# Exploring a minibinder for acylphosphatase, step by step

The target is an acylphosphatase from Planctomycetia.

Target sequence: MQRQEVFFSGRVQGVGFRYTTRSIAARYAVTGYVENLPDGRVHMIAEGEPAEVKAFVRAVADEMQPNITDMKTDARAANGEFAGFTIRT

Starting binder: QNKKIEEFIELQKEDHTILLARYKEQGYSKEEQERELKKQAKKNSARFFKDLRAEAKKAGEKVKEKTAEEKEQEVDDLANVIVNYVMNQ

Predicted structure:
Amino acid sequence: MQRQEVFFSGRVQGVGFRYTTRSIAARYAVTGYVENLPDGRVHMIAEGEPAEVKAFVRAVADEMQPNITDMKTDARAANGEFAGFTIRT
Amino acid sequence: QNKKIEEFIELQKEDHTILLARYKEQGYSKEEQERELKKQAKKNSARFFKDLRAEAKKAGEKVKEKTAEEKEQEVDDLANVIVNYVMNQ
């Protein structure tokens, strides 16, 4: 089980990023959340099997590619912290 | 279905409030603010209805076929609800 923490920079807030991420997550066996940060970035935590998490993060990045100027990713062992994938407001 | 639409609208109100603040900081006229908000709201609403139709089809529901004009009208209606709320705060 892997946990990825991802920070998206660019024109990423206000453009349906969070809704789109949750919509995509429904097609993957991932848990976690996505949220807007006060500094203008979008923040995401995703947990699941390593290949599944990588595929999910790739799908989000591909879908939102026109809006993303930078993406920082950190991967570590999963905590088993989440029951589903949600939007934090 | 009503809960999904309500949740989407509340999320979009939050997103568009962020966009409006950003446009004001960038010196956009009120006309430019409304134009850009409308463009984004239409994009988000179109994705929402596309996802909603896909979910219904996957669940085995018989979905009435809508004309291109009917699909465009529901997108416009939802987008107008969101933009009118944000512009009249």

All structures and outcomes here are computed predictions, and none has been tested in an experiment.

## Step 1: Gln1

Does serine in place of the binder's Gln1 reduce affinity for the target? No, predicted affinity rises.

This position lies in a loop at the start of the chain, where neither side chain keeps in touch with the target, so the contacts don't explain the gain. Ser1 joins the parent sequence, the best design so far and the basis for the next comparison.

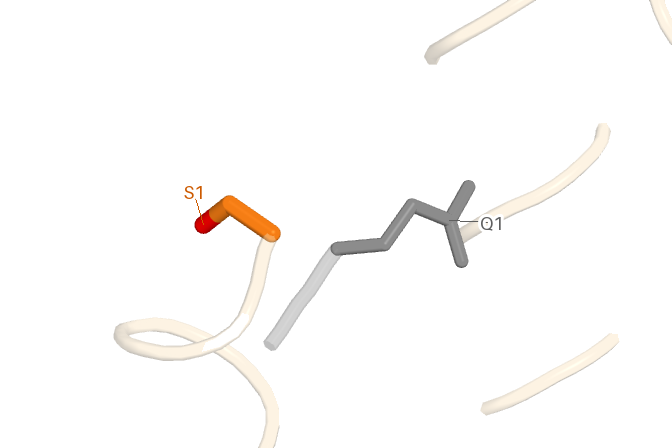
Serine in place of Gln1, with the old side chain gray and the new one orange; target residues, blue in the close-ups, are too distant to appear here. Here and below, any dashes link polar atoms that lie close in one sampled model; the text counts only contacts that most of the models share.

## Step 2: Val75

Is alanine in place of Val75 a gain, a loss or neutral for binding? A predicted loss.

Neither residue makes lasting contact with the target from this spot in the binder's third helix. The smaller alanine may support the binder's own fold less well. Val75 stays.

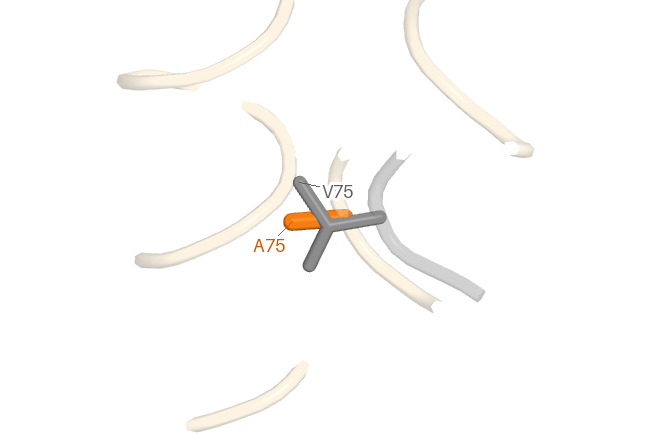
Alanine in place of Val75, with no target residue near enough to show.

## Step 3: Arg22

Should tyrosine in place of the binder's Arg22 be avoided? No, it is predicted to boost binding.

In the first helix, arginine only grazes the target's Arg11 and Gln13. Tyrosine rests against Arg11 and forms a hydrogen bond with it. A neutral aromatic ring is probably a better neighbor for that positive side chain than another positive charge. Tyr22 is carried forward.

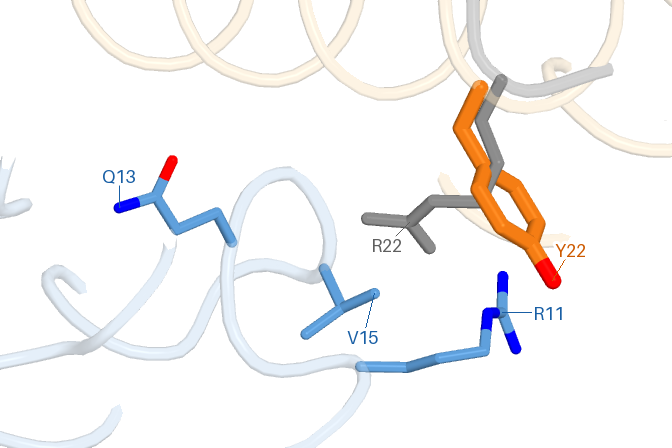
Tyrosine in place of Arg22, with the target's Arg11, Gln13 and Val15.

## Step 4: Phe8

True or false: with valine in place of Phe8, the design binds less well than the parent sequence? True, according to the prediction.

Both side chains reach from the first helix to the target's Tyr19. Valine likely offers that ring less surface than phenylalanine does, and its branched shape is less suited to a helix. Phe8 remains.

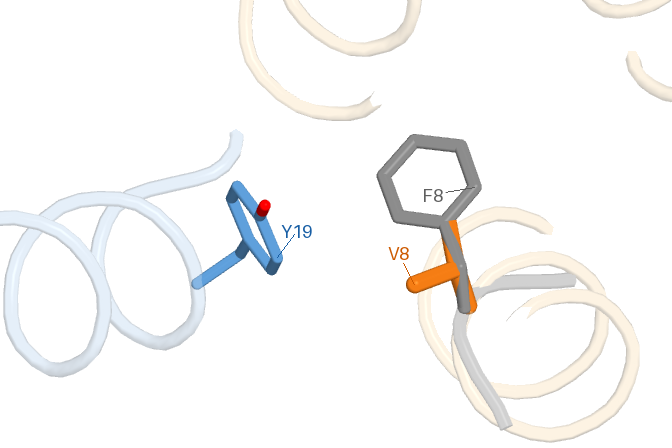
Valine in place of Phe8, with the target's Tyr19.

## Step 5: Gln40 and Arg47

Do histidine in place of Gln40 and lysine in place of Arg47 reduce affinity? Yes, computed affinity falls sharply.

Both positions are in the second helix. His40 still touches the target's Val15 but lacks glutamine's hydrogen bond to its backbone. Lys47 still meets the target's Tyr19 but gives up arginine's contact with Thr20 and salt bridge with Glu63, perhaps because lysine is shorter.

The binder also loses hydrogen bonds from Asp15 and Tyr22 to the target's Gly16 and Arg11, respectively. Either mutation could be responsible, and neither is kept.

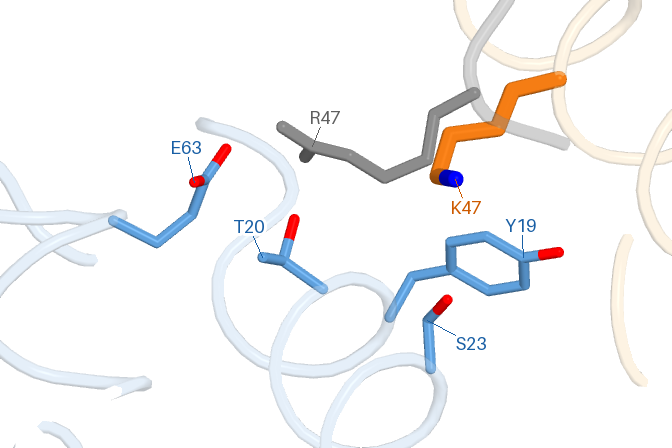
Lysine in place of Arg47, with the target's Tyr19, Thr20, Ser23 and Glu63.

## Step 6: Tyr22 and Gln40

Gain, loss or neutral: how would you class aspartate in place of Tyr22 together with methionine in place of Gln40? A large loss in modelled binding.

The binder docks differently. Position 22 leaves the target's Arg11 for Gly14 and Gly16, forming a hydrogen bond to the Gly16 backbone and a salt bridge with Arg18. Position 40 leaves the target's Val15 for Tyr19. These new contacts look reasonable individually, but they seem to belong to a poorer overall arrangement. The parent sequence stands.

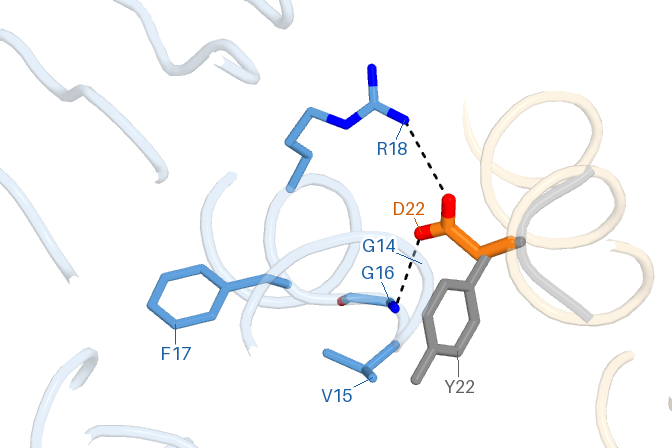
Aspartate in place of Tyr22, with the earlier binder overlaid on the variant's pose beside the target's Gly14, Val15, Gly16, Phe17 and Arg18.

## Step 7: Phe8

Should lysine in place of Phe8 be avoided? Yes, predicted binding drops steeply.

The variant cannot be placed reliably on the target, so its contacts are unknown. Taken with the valine result, this suggests that the target's Tyr19 prefers a broad, nonpolar partner here to a small or charged one. Phe8 is retained.

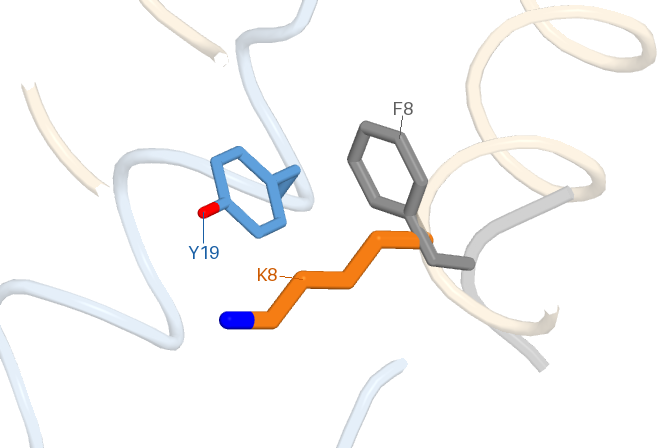
Lysine in place of Phe8, with the target's Tyr19.

## Step 8: Glu14 and Tyr22

True or false: aspartate in place of Glu14 plus leucine in place of Tyr22 weakens binding? True, and the predicted loss is large.

In the first helix, the shorter Asp14 preserves the salt bridge with the target's Arg18. Leu22 loses tyrosine's packing and hydrogen bond with the target's Arg11 and merely brushes Gln13. That is a plausible cause, though the paired mutations cannot be separated. Both are dropped.

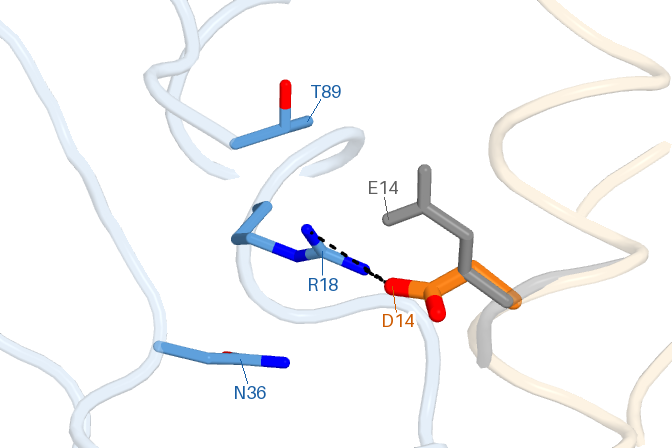
Aspartate in place of Glu14, with the target's Arg18, Asn36 and Thr89.

## Step 9: Ile18 and Phe48

Do glutamine in place of Ile18 and arginine in place of Phe48 lower affinity? Yes, it is expected to be much lower.

Ile18, in the first helix, lies against the target's Gln13 and Gly14. Glutamine keeps the Gly14 contact and hydrogen-bonds to Gln13. In the second helix, Arg48 touches the target's Tyr19, as phenylalanine does.

Elsewhere, the binder's Leu11 parts from the target's Ile87, and its Tyr22 loses the hydrogen bond to Arg11. Polar groups may be costly to bury at these formerly nonpolar positions. Neither mutation is kept.

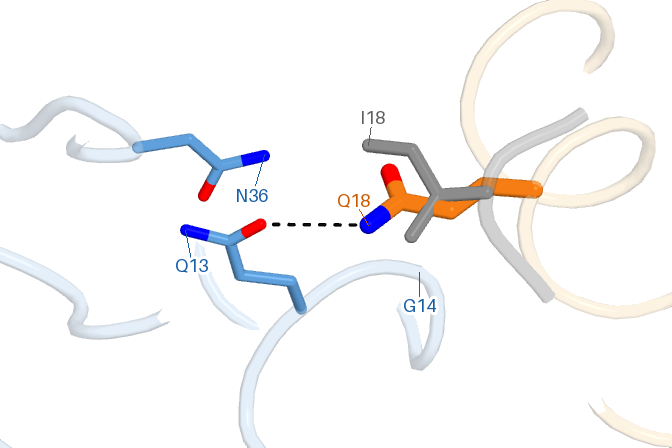
Glutamine in place of Ile18, with the target's Gln13, Gly14 and Asn36.

## Step 10: Asp51

Does arginine in place of Asp51 count as a gain, a loss or neutral? A heavy loss in predicted binding.

From the second helix, Asp51 hydrogen-bonds to the target's Tyr19 and Ser23. With arginine, no trustworthy docking arrangement emerges. A compact carboxylate is well suited to accepting bonds from hydroxyl groups, a job the long, positive arginine probably cannot take over. Asp51 stays.

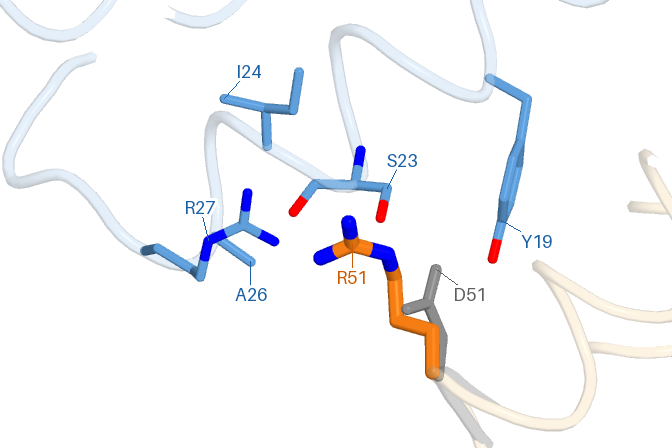
Arginine in place of Asp51, overlaid on the parent's pose, with the target's Tyr19, Ser23, Ile24, Ala26 and Arg27.

## Step 11: Ile18 and Asn44

Should asparagine in place of Ile18, combined with aspartate in place of Asn44, be avoided? Yes, modelled binding is far weaker.

Asn18 gives up isoleucine's packing with the target's Gln13 and Gly14 and hardly reaches Asn36. In the second helix, position 44 skims the target's Val15 and Gly16 both before and after. The binder's Asp15 also loses its hydrogen bond to Gly16. Lost packing, a poorly placed charge or both could be at fault, and the pair is discarded.

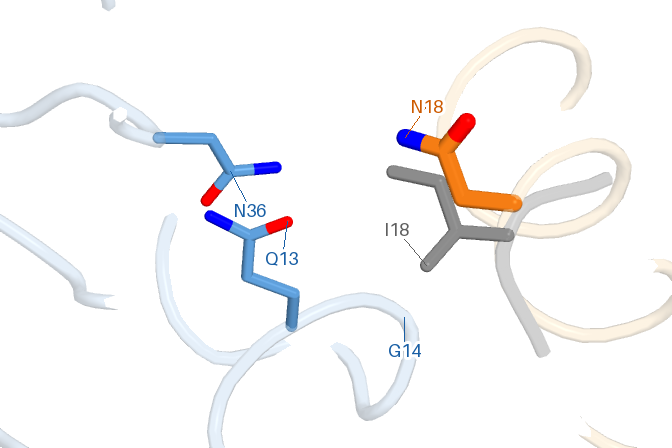
Asparagine in place of Ile18, with the target's Gln13, Gly14 and Asn36.

## Step 12: Asp15

True or false: with glutamate in place of Asp15, binding falls short of the parent sequence? True, it is predicted to be weaker.

Asp15, in the first helix, touches the target's Gly14, hydrogen-bonds to the Gly16 backbone and forms a salt bridge with Arg18. Glutamate does all this and adds bonds to the backbone of Gly14 and Val15. The contacts therefore don't account for the loss, though a longer, more flexible side chain may cost more to hold still. Asp15 remains.

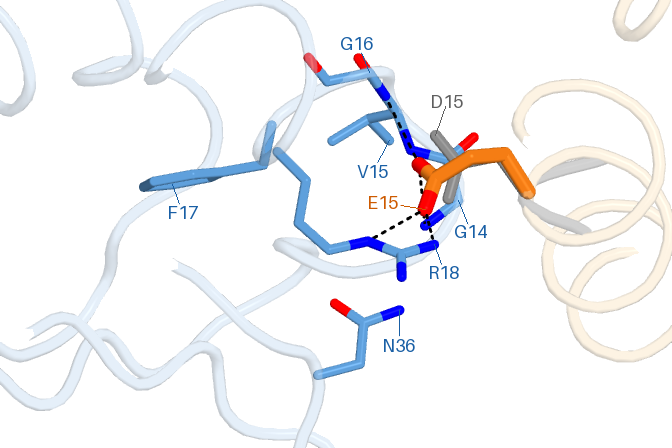
Glutamate in place of Asp15, with the target's Gly14, Val15, Gly16, Phe17, Arg18 and Asn36.

## Step 13: Leu11

Does tryptophan in place of Leu11 reduce affinity? Yes, predicted affinity decreases greatly.

Both side chains sit against the target's Tyr19 and Ile87 from the first helix, so the contacts alone offer no explanation. The double ring may be too bulky for a space that leucine fits. The parent sequence is unchanged.

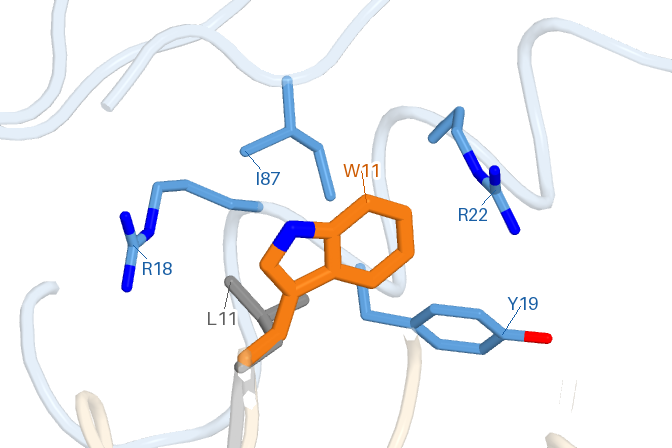
Tryptophan in place of Leu11, with the target's Arg18, Tyr19, Arg22 and Ile87.

## Step 14: Leu11

Is tyrosine in place of Leu11 a gain, a loss or neutral? A large loss in computed binding.

Tyrosine keeps leucine's partners and adds packing and a hydrogen bond with the target's Arg22, which also gains a salt bridge to the binder's Glu7. However, the target's Tyr19 loses its contact with Arg47 and its hydrogen bond to Asp51, and the binder's Tyr22 no longer hydrogen-bonds to Arg11. Like tryptophan, tyrosine may crowd the interface. Leu11 is retained.

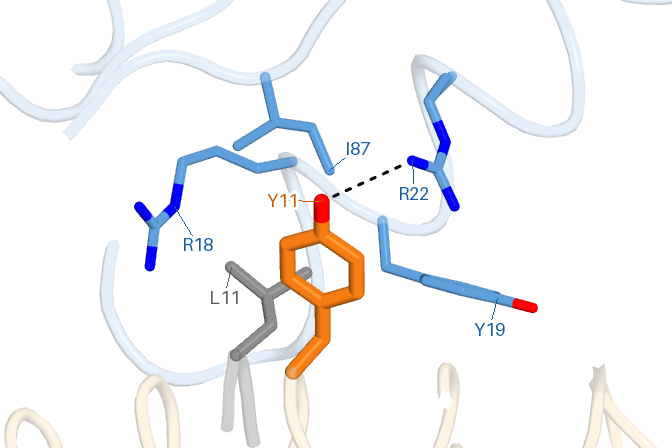
Tyrosine in place of Leu11, with the target's Arg18, Tyr19, Arg22 and Ile87.

## Step 15: Glu14 and Asn44

Is tyrosine in place of Glu14 with histidine in place of Asn44 a pairing to avoid? Yes, expected binding drops a long way.

The variant's position on the target is too uncertain to describe. Tyrosine cannot reproduce glutamate's salt bridge with the target's Arg18, and histidine might fit poorly near Val15 and Gly16, but their separate effects are unknown. Neither goes forward.

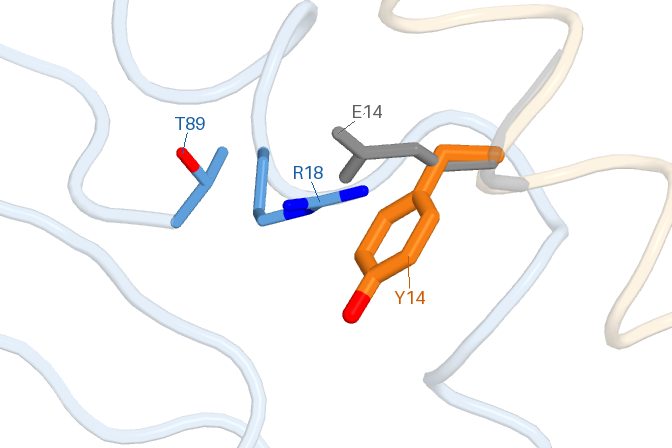
Tyrosine in place of Glu14, overlaid on the parent's pose, with the target's Arg18 and Thr89.

## Step 16: Arg47

True or false: tyrosine in place of Arg47 loosens the binder's hold? True, it is predicted to bind less well.

Tyrosine still reaches the target's Tyr19, Thr20 and Glu63, but the salt bridge with Glu63 is gone, as is the hydrogen bond from the binder's Tyr22 to Arg11. The lysine variant also lacks both, suggesting that arginine's combination of reach and charge matters. Arg47 stays.

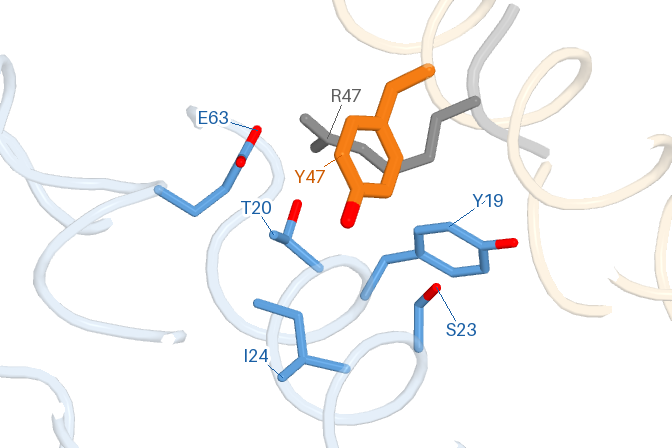
Tyrosine in place of Arg47, with the target's Tyr19, Thr20, Ser23, Ile24 and Glu63.

## Step 17: Asn44 and Ala54

Do leucine in place of Asn44 and glutamate in place of Ala54 reduce affinity? No, predicted affinity increases.

Where asparagine only skims the target's Val15 and Gly16, leucine settles against Gly16 and Tyr19. Position 54, also in the second helix, has no consistent target contact in either form. The binder's Arg47 and Lys58 gain hydrogen bonds to the target's Ser23 and Ala26 backbone, respectively.

In exchange, the binder's Asp15 and Tyr22 lose their hydrogen bonds to Gly16 and Arg11, and its Gln40 loses packing with Val15. Extra nonpolar contact around Tyr19 could explain the gain, but neither mutation is tested alone. Both are kept.

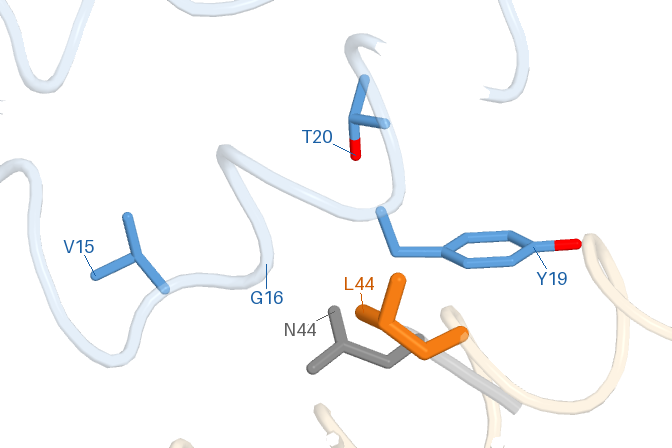
Leucine in place of Asn44, with the target's Val15, Gly16, Tyr19 and Thr20.

## What this target wants from a binder

The best design carries Ser1, Tyr22, Leu44 and Glu54, and is predicted to bind far better than the starting one.

Final sequence: SNKKIEEFIELQKEDHTILLAYYKEQGYSKEEQERELKKQAKKLSARFFKDLREEAKKAGEKVKEKTAEEKEQEVDDLANVIVNYVMNQ

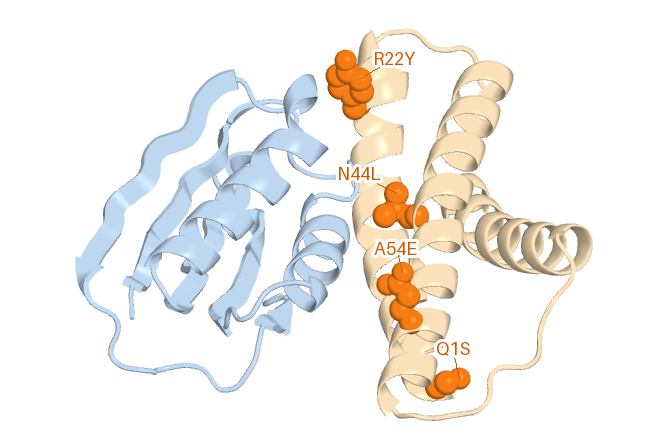
The final complex, with the target pale blue, the binder pale orange and side chains that differ from the start as orange spheres.

The predictions favor a nonpolar cradle for the target's Tyr19, built from the binder's Phe8, Leu11, Leu44 and Phe48. Fit appears to matter: phenylalanine beats valine and lysine at position 8, while leucine beats larger aromatics at 11.

Around that cradle, they favor matched polar partners. The binder's acidic Glu14 and Asp15 pair with the target's Arg18, and its Arg47 with Glu63. Its Asp51 hydrogen-bonds to the target's Tyr19 and Ser23, and its Gln40 to the Val15 backbone. Along the target's loop, the preferred design sets nonpolar Ile18 against Gly14 and aromatic Tyr22 against Arg11. Support for positions 14, 18, 40, 44 and 48 is less direct, since they change only in paired mutations.

The predictions argue against lysine at binder position 8, extra bulk at 11, a longer acid at 15, removing the charge at 47 and reversing it at 51. They also caution against judging a mutation by its new hydrogen bonds, since several variants add them and still fare worse.